The target is a bacterial DUF7768 domain-containing protein. Its site consists of one face of a helix, the neighbouring strands and the adjoining loops, and offers both nonpolar side chains and exposed backbone groups.

Target sequence: MRKKVFICSPFRGDMEGNVRKAAAYSRMAVEEGHLPIAPHLLFPQFLNEGIEEERRLGIAMGMELLKGCDEVWVFGEATEGMAAEIAYATEQGKEIIFK

The starting binder is a helical miniprotein of 85 residues: MTLREVVEKYLREGVTRENAQELLFELMKAMVQEMKEGPDPEFIFRKYIDLINHGQRFSQASRAGDKEKQDEVIRKIEKLLEELQ

The predicted pose of the binder on its target:
Amino acid sequence: MRKKVFICSPFRGDMEGNVRKAAAYSRMAVEEGHLPIAPHLLFPQFLNEGIEEERRLGIAMGMELLKGCDEVWVFGEATEGMAAEIAYATEQGKEIIFK
Amino acid sequence: MTLREVVEKYLREGVTRENAQELLFELMKAMVQEMKEGPDPEFIFRKYIDLINHGQRFSQASRAGDKEKQDEVIRKIEKLLEELQ
């Protein structure tokens, strides 16, 4: 069975650049034989970051996906959102890997 | 334990691959407790973010065998401890 790996990386700011980076980070997980879960590659297809309720929903759904993962891989400097994900993952007993 | 106490403990004991996850757990617990009990939750959460990032930089330096960078990160962590008093 493949390990499910949550991709924890920046999003806000340079969203287009951060999406491209999230794709590259996900590719790294694939190359190591894992199944990447990258909300930044998924949620923008149908959620609008500019609508606050949809941003909050995306955060909540991201946490649900994280709970189902085996590990969390952290890329780049932790933002407030990333730190919240790291804290939640730690509470859930997930291994945190800083890349 | 407080954030300060957790950081002091791991500065004494050293951070290893074997205890890194325990360190993260202790930092998270301390952060949650101090945010609930203390007067300035935003300050505590900001320090938690800073510590996560220092830990990330230390890990990167350790993997690279870069002793000078490791020492630099430790000095930054020690400066952060002064802010937690």
């Amino acid at each position: 069975m493949r390990k499910k790996v949550f991709i924890c990386s920046p999003f806000r700011g340079d969203m287009e650049g951060n999406v491209r980076k999230a794709a590259a980070y996900s590719r790294m997980a694939v190359e190591e034989g894992h199944l990447p879960i990258a909300p930044h590659l998924l949620f923008p297809q149908f959620l609008n970051e500019g609508i606050e309720e949809e941003r909050r929903l995306g955060i909540a759904m991201g946490m649900e996906l994280l709970k189902g993962c085996d590990e969390v891989w952290v890329f780049g400097e932790a933002t407030e959102g990333m730190a919240a994900e790291i804290a939640y993952a730690t509470e859930q007993g997930k291994e945190i890997i800083f890349k | 334990m407080t954030l300060r106490e957790v950081v002091e403990k791991y500065l004494r004991e050293g951070v290893t691959r074997e205890n890194a996850q325990e360190l993260l757990f202790e930092l998270m617990k301390a952060m949650v407790q101090e945010m609930k009990e203390g007067p300035d939750p935003e300050f505590i959460f900001r320090k938690y973010i800073d510590l996560i990032n220092h830990g990330q930089r230390f890990s990167q330096a350790s993997r690279a065998g870069d002793k000078e960078k490791q020492d630099e990160v430790i000095r930054k962590i020690e400066k952060l401890l002064e802010e937690l008093q």

At the outset, binder helix 2 places Q21 and L24 near target I96, and F25 and M28 against target T90. Binder helix 3 runs from F45, beside target E80 and A83, to R63, at the backbone of target F98. All structures and effects on binding described here come from computation, and none has been measured. Each design is made from, and compared with, the best one so far, called the parent.

Design 1 makes the edit Y48->F in binder helix 3 and is predicted to destabilize the complex greatly. The tyrosine rests against target A83 and A87, whereas the phenylalanine variant has no reliable bound arrangement. Only a hydroxyl group is removed, which suggests that it matters, although no hydrogen bond to the target accounts for the effect.

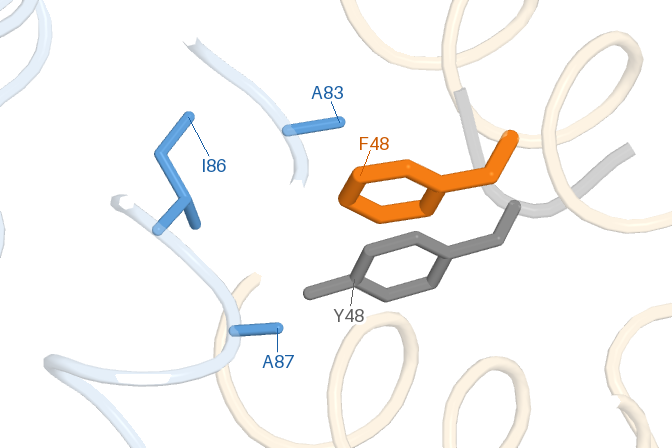
Y48->F near target A83, I86 and A87, with the old side chain in gray, the new one in orange and target residues in blue. In every panel, a dashed line is a polar contact in that particular model; only those that persist from model to model count as bonds in the text.

In design 2, Q56->L in helix 3 leaves predicted stability about the same. Glutamine hydrogen-bonds to the backbone of target G76 and lies against target F98. Leucine has no polar group for that bond and leans on target E77 instead, while binder Q21 loses contact with target E95. The new packing may offset these losses, but the edit is not kept.

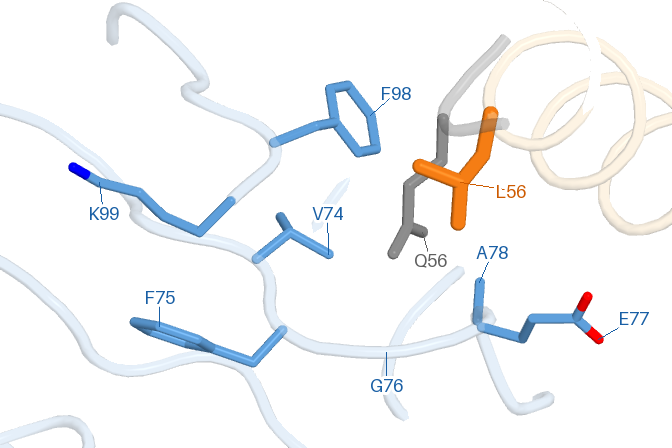
Q56->L with target V74 to A78, F98 and K99.

Design 3 carries M28->L in helix 2, and a large destabilization is predicted. Leucine touches the same target residues as methionine, A87, T90 and E91, but binder Y48 loses its contact with target A83. The branched side chain may shift how the helices sit together in a way that flexible methionine does not.

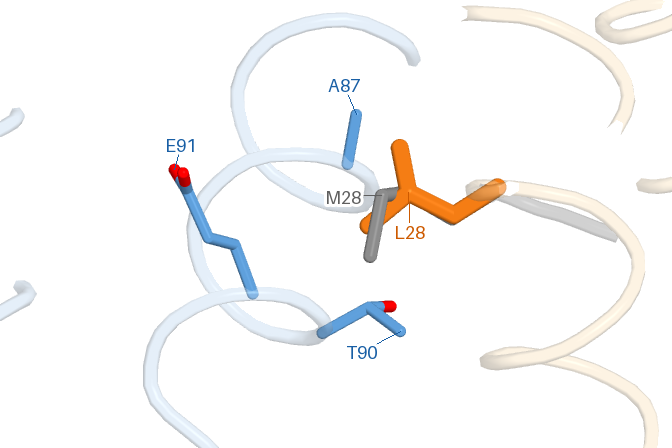
M28->L beside target A87, T90 and E91.

The helix 3 edit G55->A, in design 4, is predicted to stabilize the complex. Glycine makes no lasting contact, whereas the alanine methyl group reaches target F98. Binder S59 also comes to rest on F98, and target K99 gains a backbone hydrogen bond from binder Q60 and packing from binder R63. The salt bridge from binder R46 to target E80 is lost. Alanine probably helps by filling a small gap and by favoring the helical conformation. This design becomes the parent.

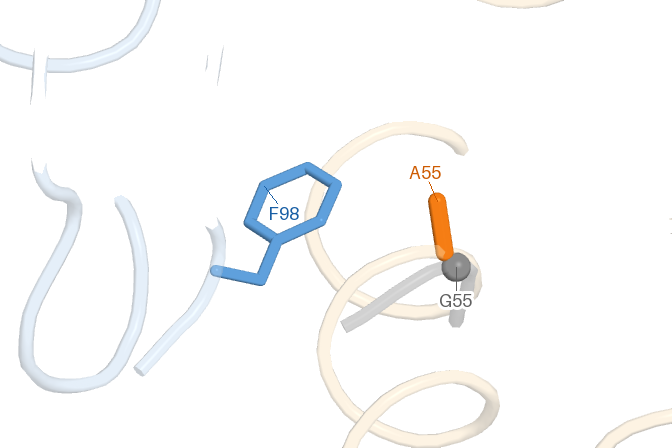
G55->A next to target F98.

Design 5 introduces Q56->T, which is predicted to destabilize the complex strongly. Threonine still touches target F98 but loses the hydrogen bond to the target G76 backbone. Binder A55 and S59 come away from F98, and binder Q21 no longer lies against target I96. A short, beta-branched residue plausibly lacks the reach of glutamine and also suits the helix less well.

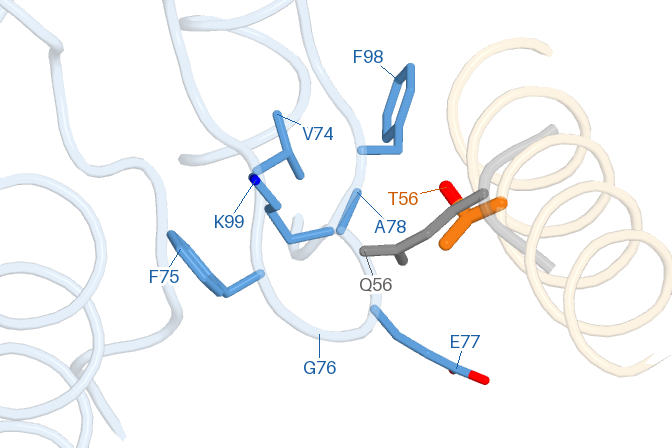
Q56->T among target V74 to A78, F98 and K99.

Design 6 applies Q56->L to the parent that carries A55, and here it is predicted to destabilize the complex. Leucine keeps the contact with target F98 and gives up the bond to target G76, without the packing on target E77 seen in design 2. The cost of losing the amide appears to depend on its surroundings, perhaps because A55 leaves the helix less freedom to adjust.

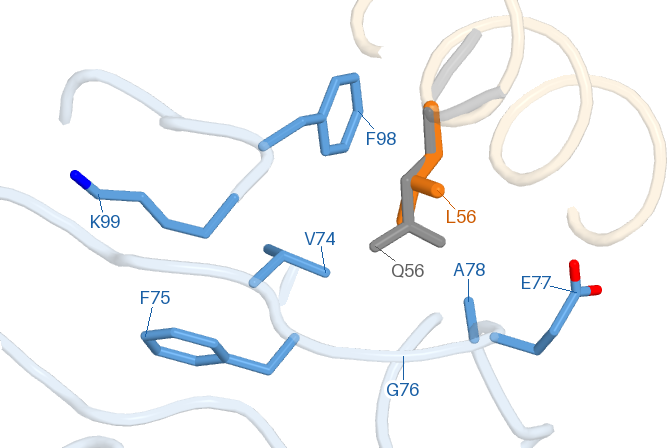
Q56->L shown with target V74 to A78, F98 and K99.

For design 7, L11->Q in helix 1, the prediction is a much less stable complex. L11 has no persistent contact with the target, yet the variant cannot be placed on the site with confidence. The effect is presumably indirect: a polar residue here may weaken the binder's own hydrophobic packing, which holds the interface helices in position.

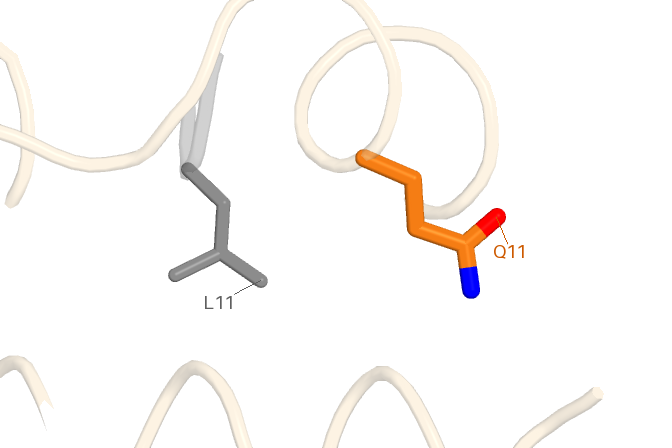
L11->Q laid onto the parent's pose, with no target residue close enough to be drawn.

Design 8 combines Y48->F with Q56->L and is predicted to destabilize the complex severely. In the parent, these positions cover target A83 and A87 and engage target G76 and F98; in the variant, the binding mode is uncertain. Each edit removes a polar group, and each has been unfavorable alone in at least one parent, so both may contribute.

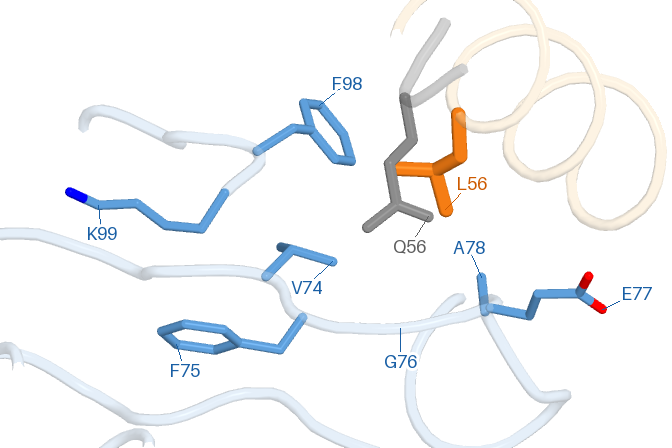
The Q56->L edit of design 8, near target V74 to A78, F98 and K99.

Together, E13->L in helix 1 and F25->K in helix 2 are predicted to stabilize the complex in design 9. Position 13 makes no sustained target contact with either residue. F25 lies against target T90, which the lysine only grazes, so the contacts do not explain the gain. Lysine may suit a partly exposed rim, or leucine may support the binder's fold, but the two effects cannot be separated. Both edits join A55 in the new parent.

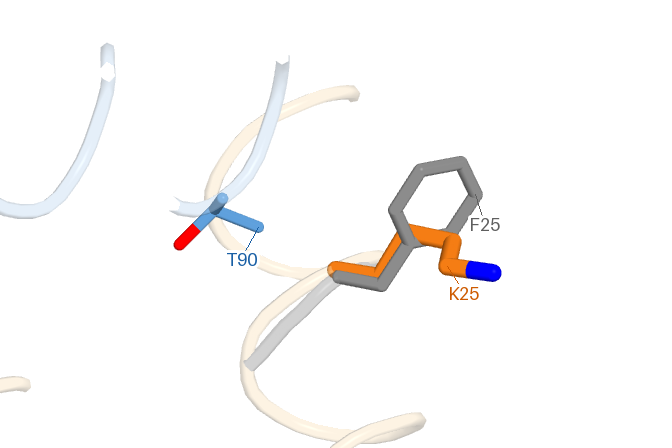
F25->K beside target T90.

Design 10, with R57->H in helix 3, shows no clear change in predicted stability. R57 forms a salt bridge with target E77 in the starting binder, but in this parent it only brushes target G76 and E77. Histidine hydrogen-bonds to E77, and binder K25 settles against target T90. These contacts seem to add little, possibly because water competes for exposed polar groups. The parent retains R57.

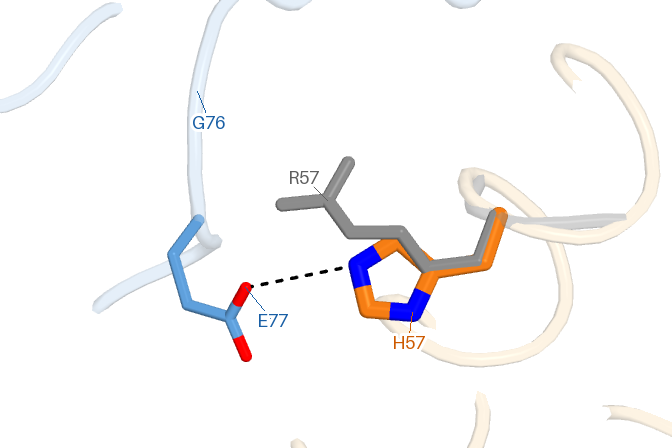
R57->H near target G76 and E77.

Design 11 makes the reversion A55->G and is predicted to destabilize the complex. Without the methyl group, position 55 loses its contact with target F98, and so does binder S59, one helical turn away. This mirrors design 4 and supports the inference that alanine helps seat this stretch of helix against the aromatic ring.

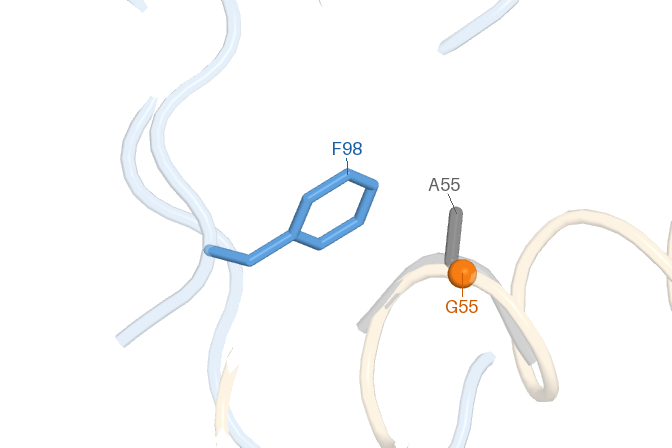
A55->G alongside target F98.

In design 12, M31->R in helix 2 and R63->K in helix 3 are predicted to destabilize the complex by a wide margin. M31 lies just within reach of target A87, while R63 bonds to the target F98 backbone and rests on target K99. No dependable pose emerges for the variant. Arginine may bring charge into a nonpolar space, and lysine may fail to reproduce the hydrogen bonding of a guanidinium group; either could be responsible.

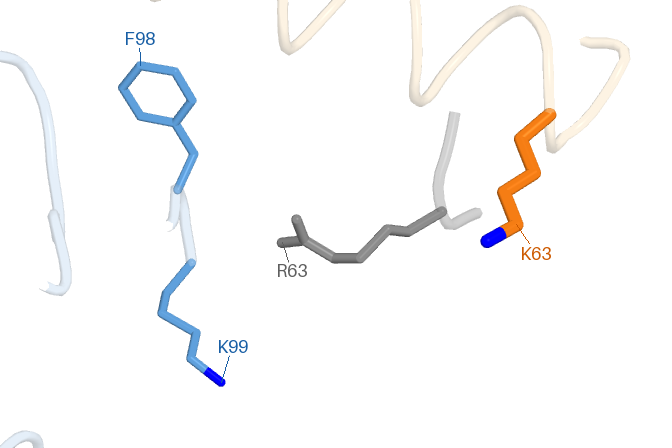
R63->K laid onto the parent's pose, with target F98 and K99.

With M28->S, design 13 is predicted to be about as stable as the parent. Serine keeps the contact with target A87, replaces packing on target T90 with a hydrogen bond, and no longer reaches target E91. Binder Q56 also loses a bond that it makes to the target V74 backbone in this parent. Set beside the leucine result, obtained in an earlier parent, this suggests that shape and fit matter more at position 28 than hydrophobic bulk. Methionine stays.

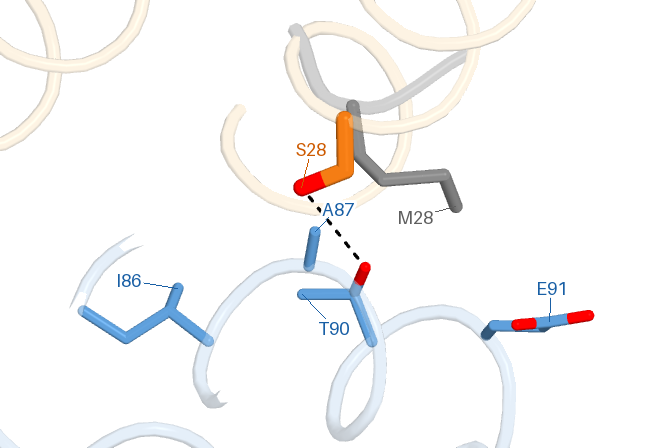
M28->S facing target I86, A87, T90 and E91.

Design 14 contains Q60->V in helix 3, an edit predicted to destabilize the complex. Glutamine hydrogen-bonds to the backbone of target K99, whereas valine makes only marginal contact with that residue. The loss probably reflects the need for a long side chain with a polar tip, and valine's low helix propensity may add to it.

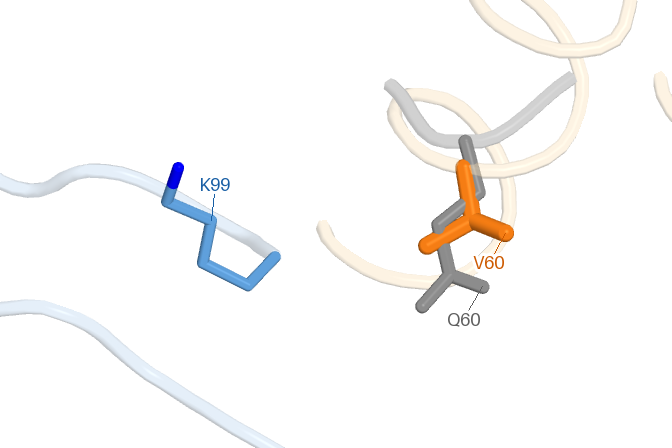
Q60->V next to target K99.

The predicted effect of R46->H, in helix 3 of design 15, is essentially neutral. In the current parent, R46 again forms a salt bridge with target E80, and histidine replaces it with a hydrogen bond to the same residue. A polar partner therefore seems to serve about as well as a charged one here. The edit is not carried forward.

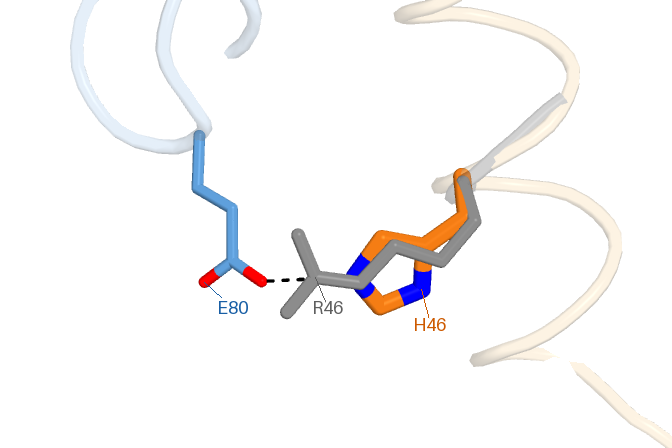
R46->H beside target E80.

Design 16 pairs M28->F with Y48->F, and the complex is predicted to be strongly destabilized. The two parent residues converge on target A87, with M28 extending to target T90 and E91 and Y48 to target A83. The variant's placement is too uncertain to assign contacts. A rigid ring at position 28 might crowd the target helix, but Y48->F alone has a similar outcome, so nothing firm follows about F28.

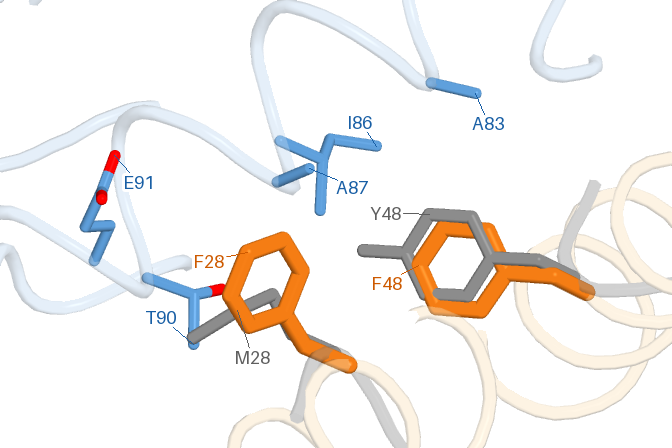
M28->F and Y48->F with target A83, I86, A87, T90 and E91.

Design 17 shortens a helix 3 side chain through I52->V, which is predicted to destabilize the complex. Isoleucine spans target I86 and F98, linking the helix and strand parts of the site, while valine reaches only F98. Binder Q56 loses its bond to the target V74 backbone, and binder K25 gains contact with target T90. Removing one carbon likely leaves a gap in the nonpolar centre of the interface.

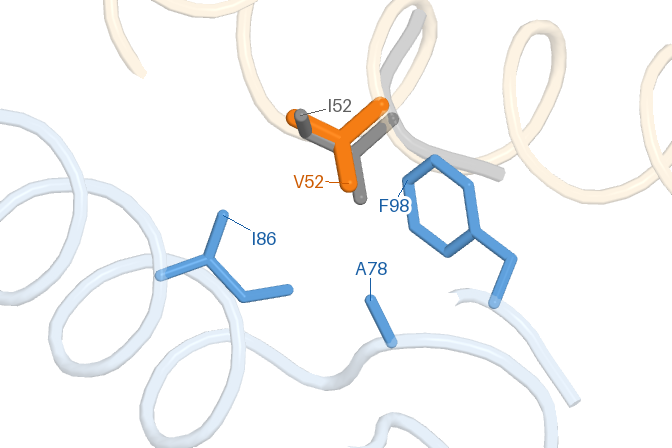
I52->V among target A78, I86 and F98.

For design 18, which has L24->Y in helix 2 and I49->R in helix 3, a large destabilization is predicted. L24 sits against target I96 and F98, and I49 against target E80 and A83; the variant adopts no well-defined pose. Tyrosine may be too large for its space, and arginine may pack poorly despite the nearby glutamate, but neither edit is tested alone.

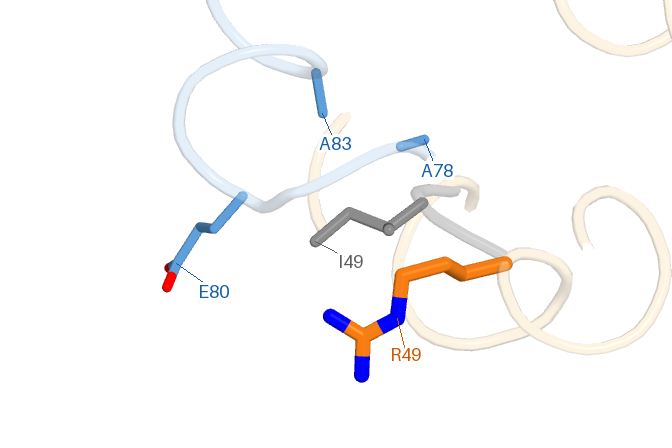
I49->R near target A78, E80 and A83.

In design 19, Y48->K is predicted to destabilize the complex greatly. Lysine hardly reaches target A83 and A87, which the tyrosine ring covers. Contacts along helix 2 also change: binder M28 meets target I86, binder V32 meets target A87 and T90, and binder Q21 loses its hold on target E95 and I96, including the backbone hydrogen bond. A flexible, charged chain appears to be a poor match for this flat, nonpolar patch, allowing the binder to shift.

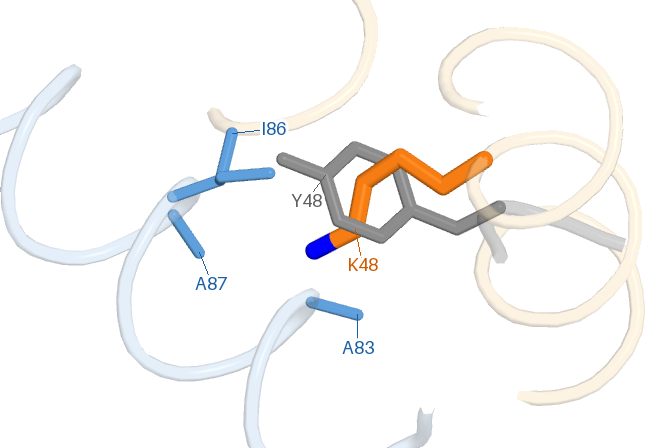
Y48->K facing target A83, I86 and A87.

The best design overall is design 9, which carries E13->L, F25->K and G55->A. It is predicted to form a much more stable complex than the starting binder, with a confidently modelled interface.

Final sequence: MTLREVVEKYLRLGVTRENAQELLKELMKAMVQEMKEGPDPEFIFRKYIDLINHAQRFSQASRAGDKEKQDEVIRKIEKLLEELQ

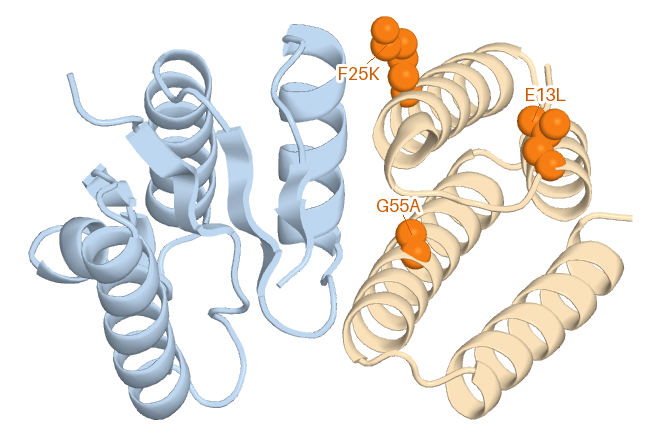
The whole final complex, with the target in pale blue, the binder in pale orange and the side chains that differ from the start as orange spheres.

For this target, the predictions favor a closely fitted nonpolar centre bordered by hydrogen bonds to the target backbone. Binder helix 3 supplies most of it: tyrosine at 48 over target A83 and A87, isoleucine at 52 between target I86 and F98, and alanine at 55 against F98. Glutamines at binder positions 56 and 60 have the length and polarity to reach the backbone at target V74, G76 and K99. Binder Q21, N53 and R63 add further backbone bonds, and L24, F45, I49 and S59 add packing, although their individual contributions are not isolated.

The predictions allow more latitude elsewhere on the binder, accepting histidine at 46 or 57, serine in place of methionine at 28, and lysine at 25 together with leucine at 13. They disfavor phenylalanine or lysine at 48, leucine at 28, smaller side chains at 52 and 55, short branched or nonpolar replacements for the glutamines at 56 and 60, and glutamine in place of L11, which probably supports the interface from within the binder.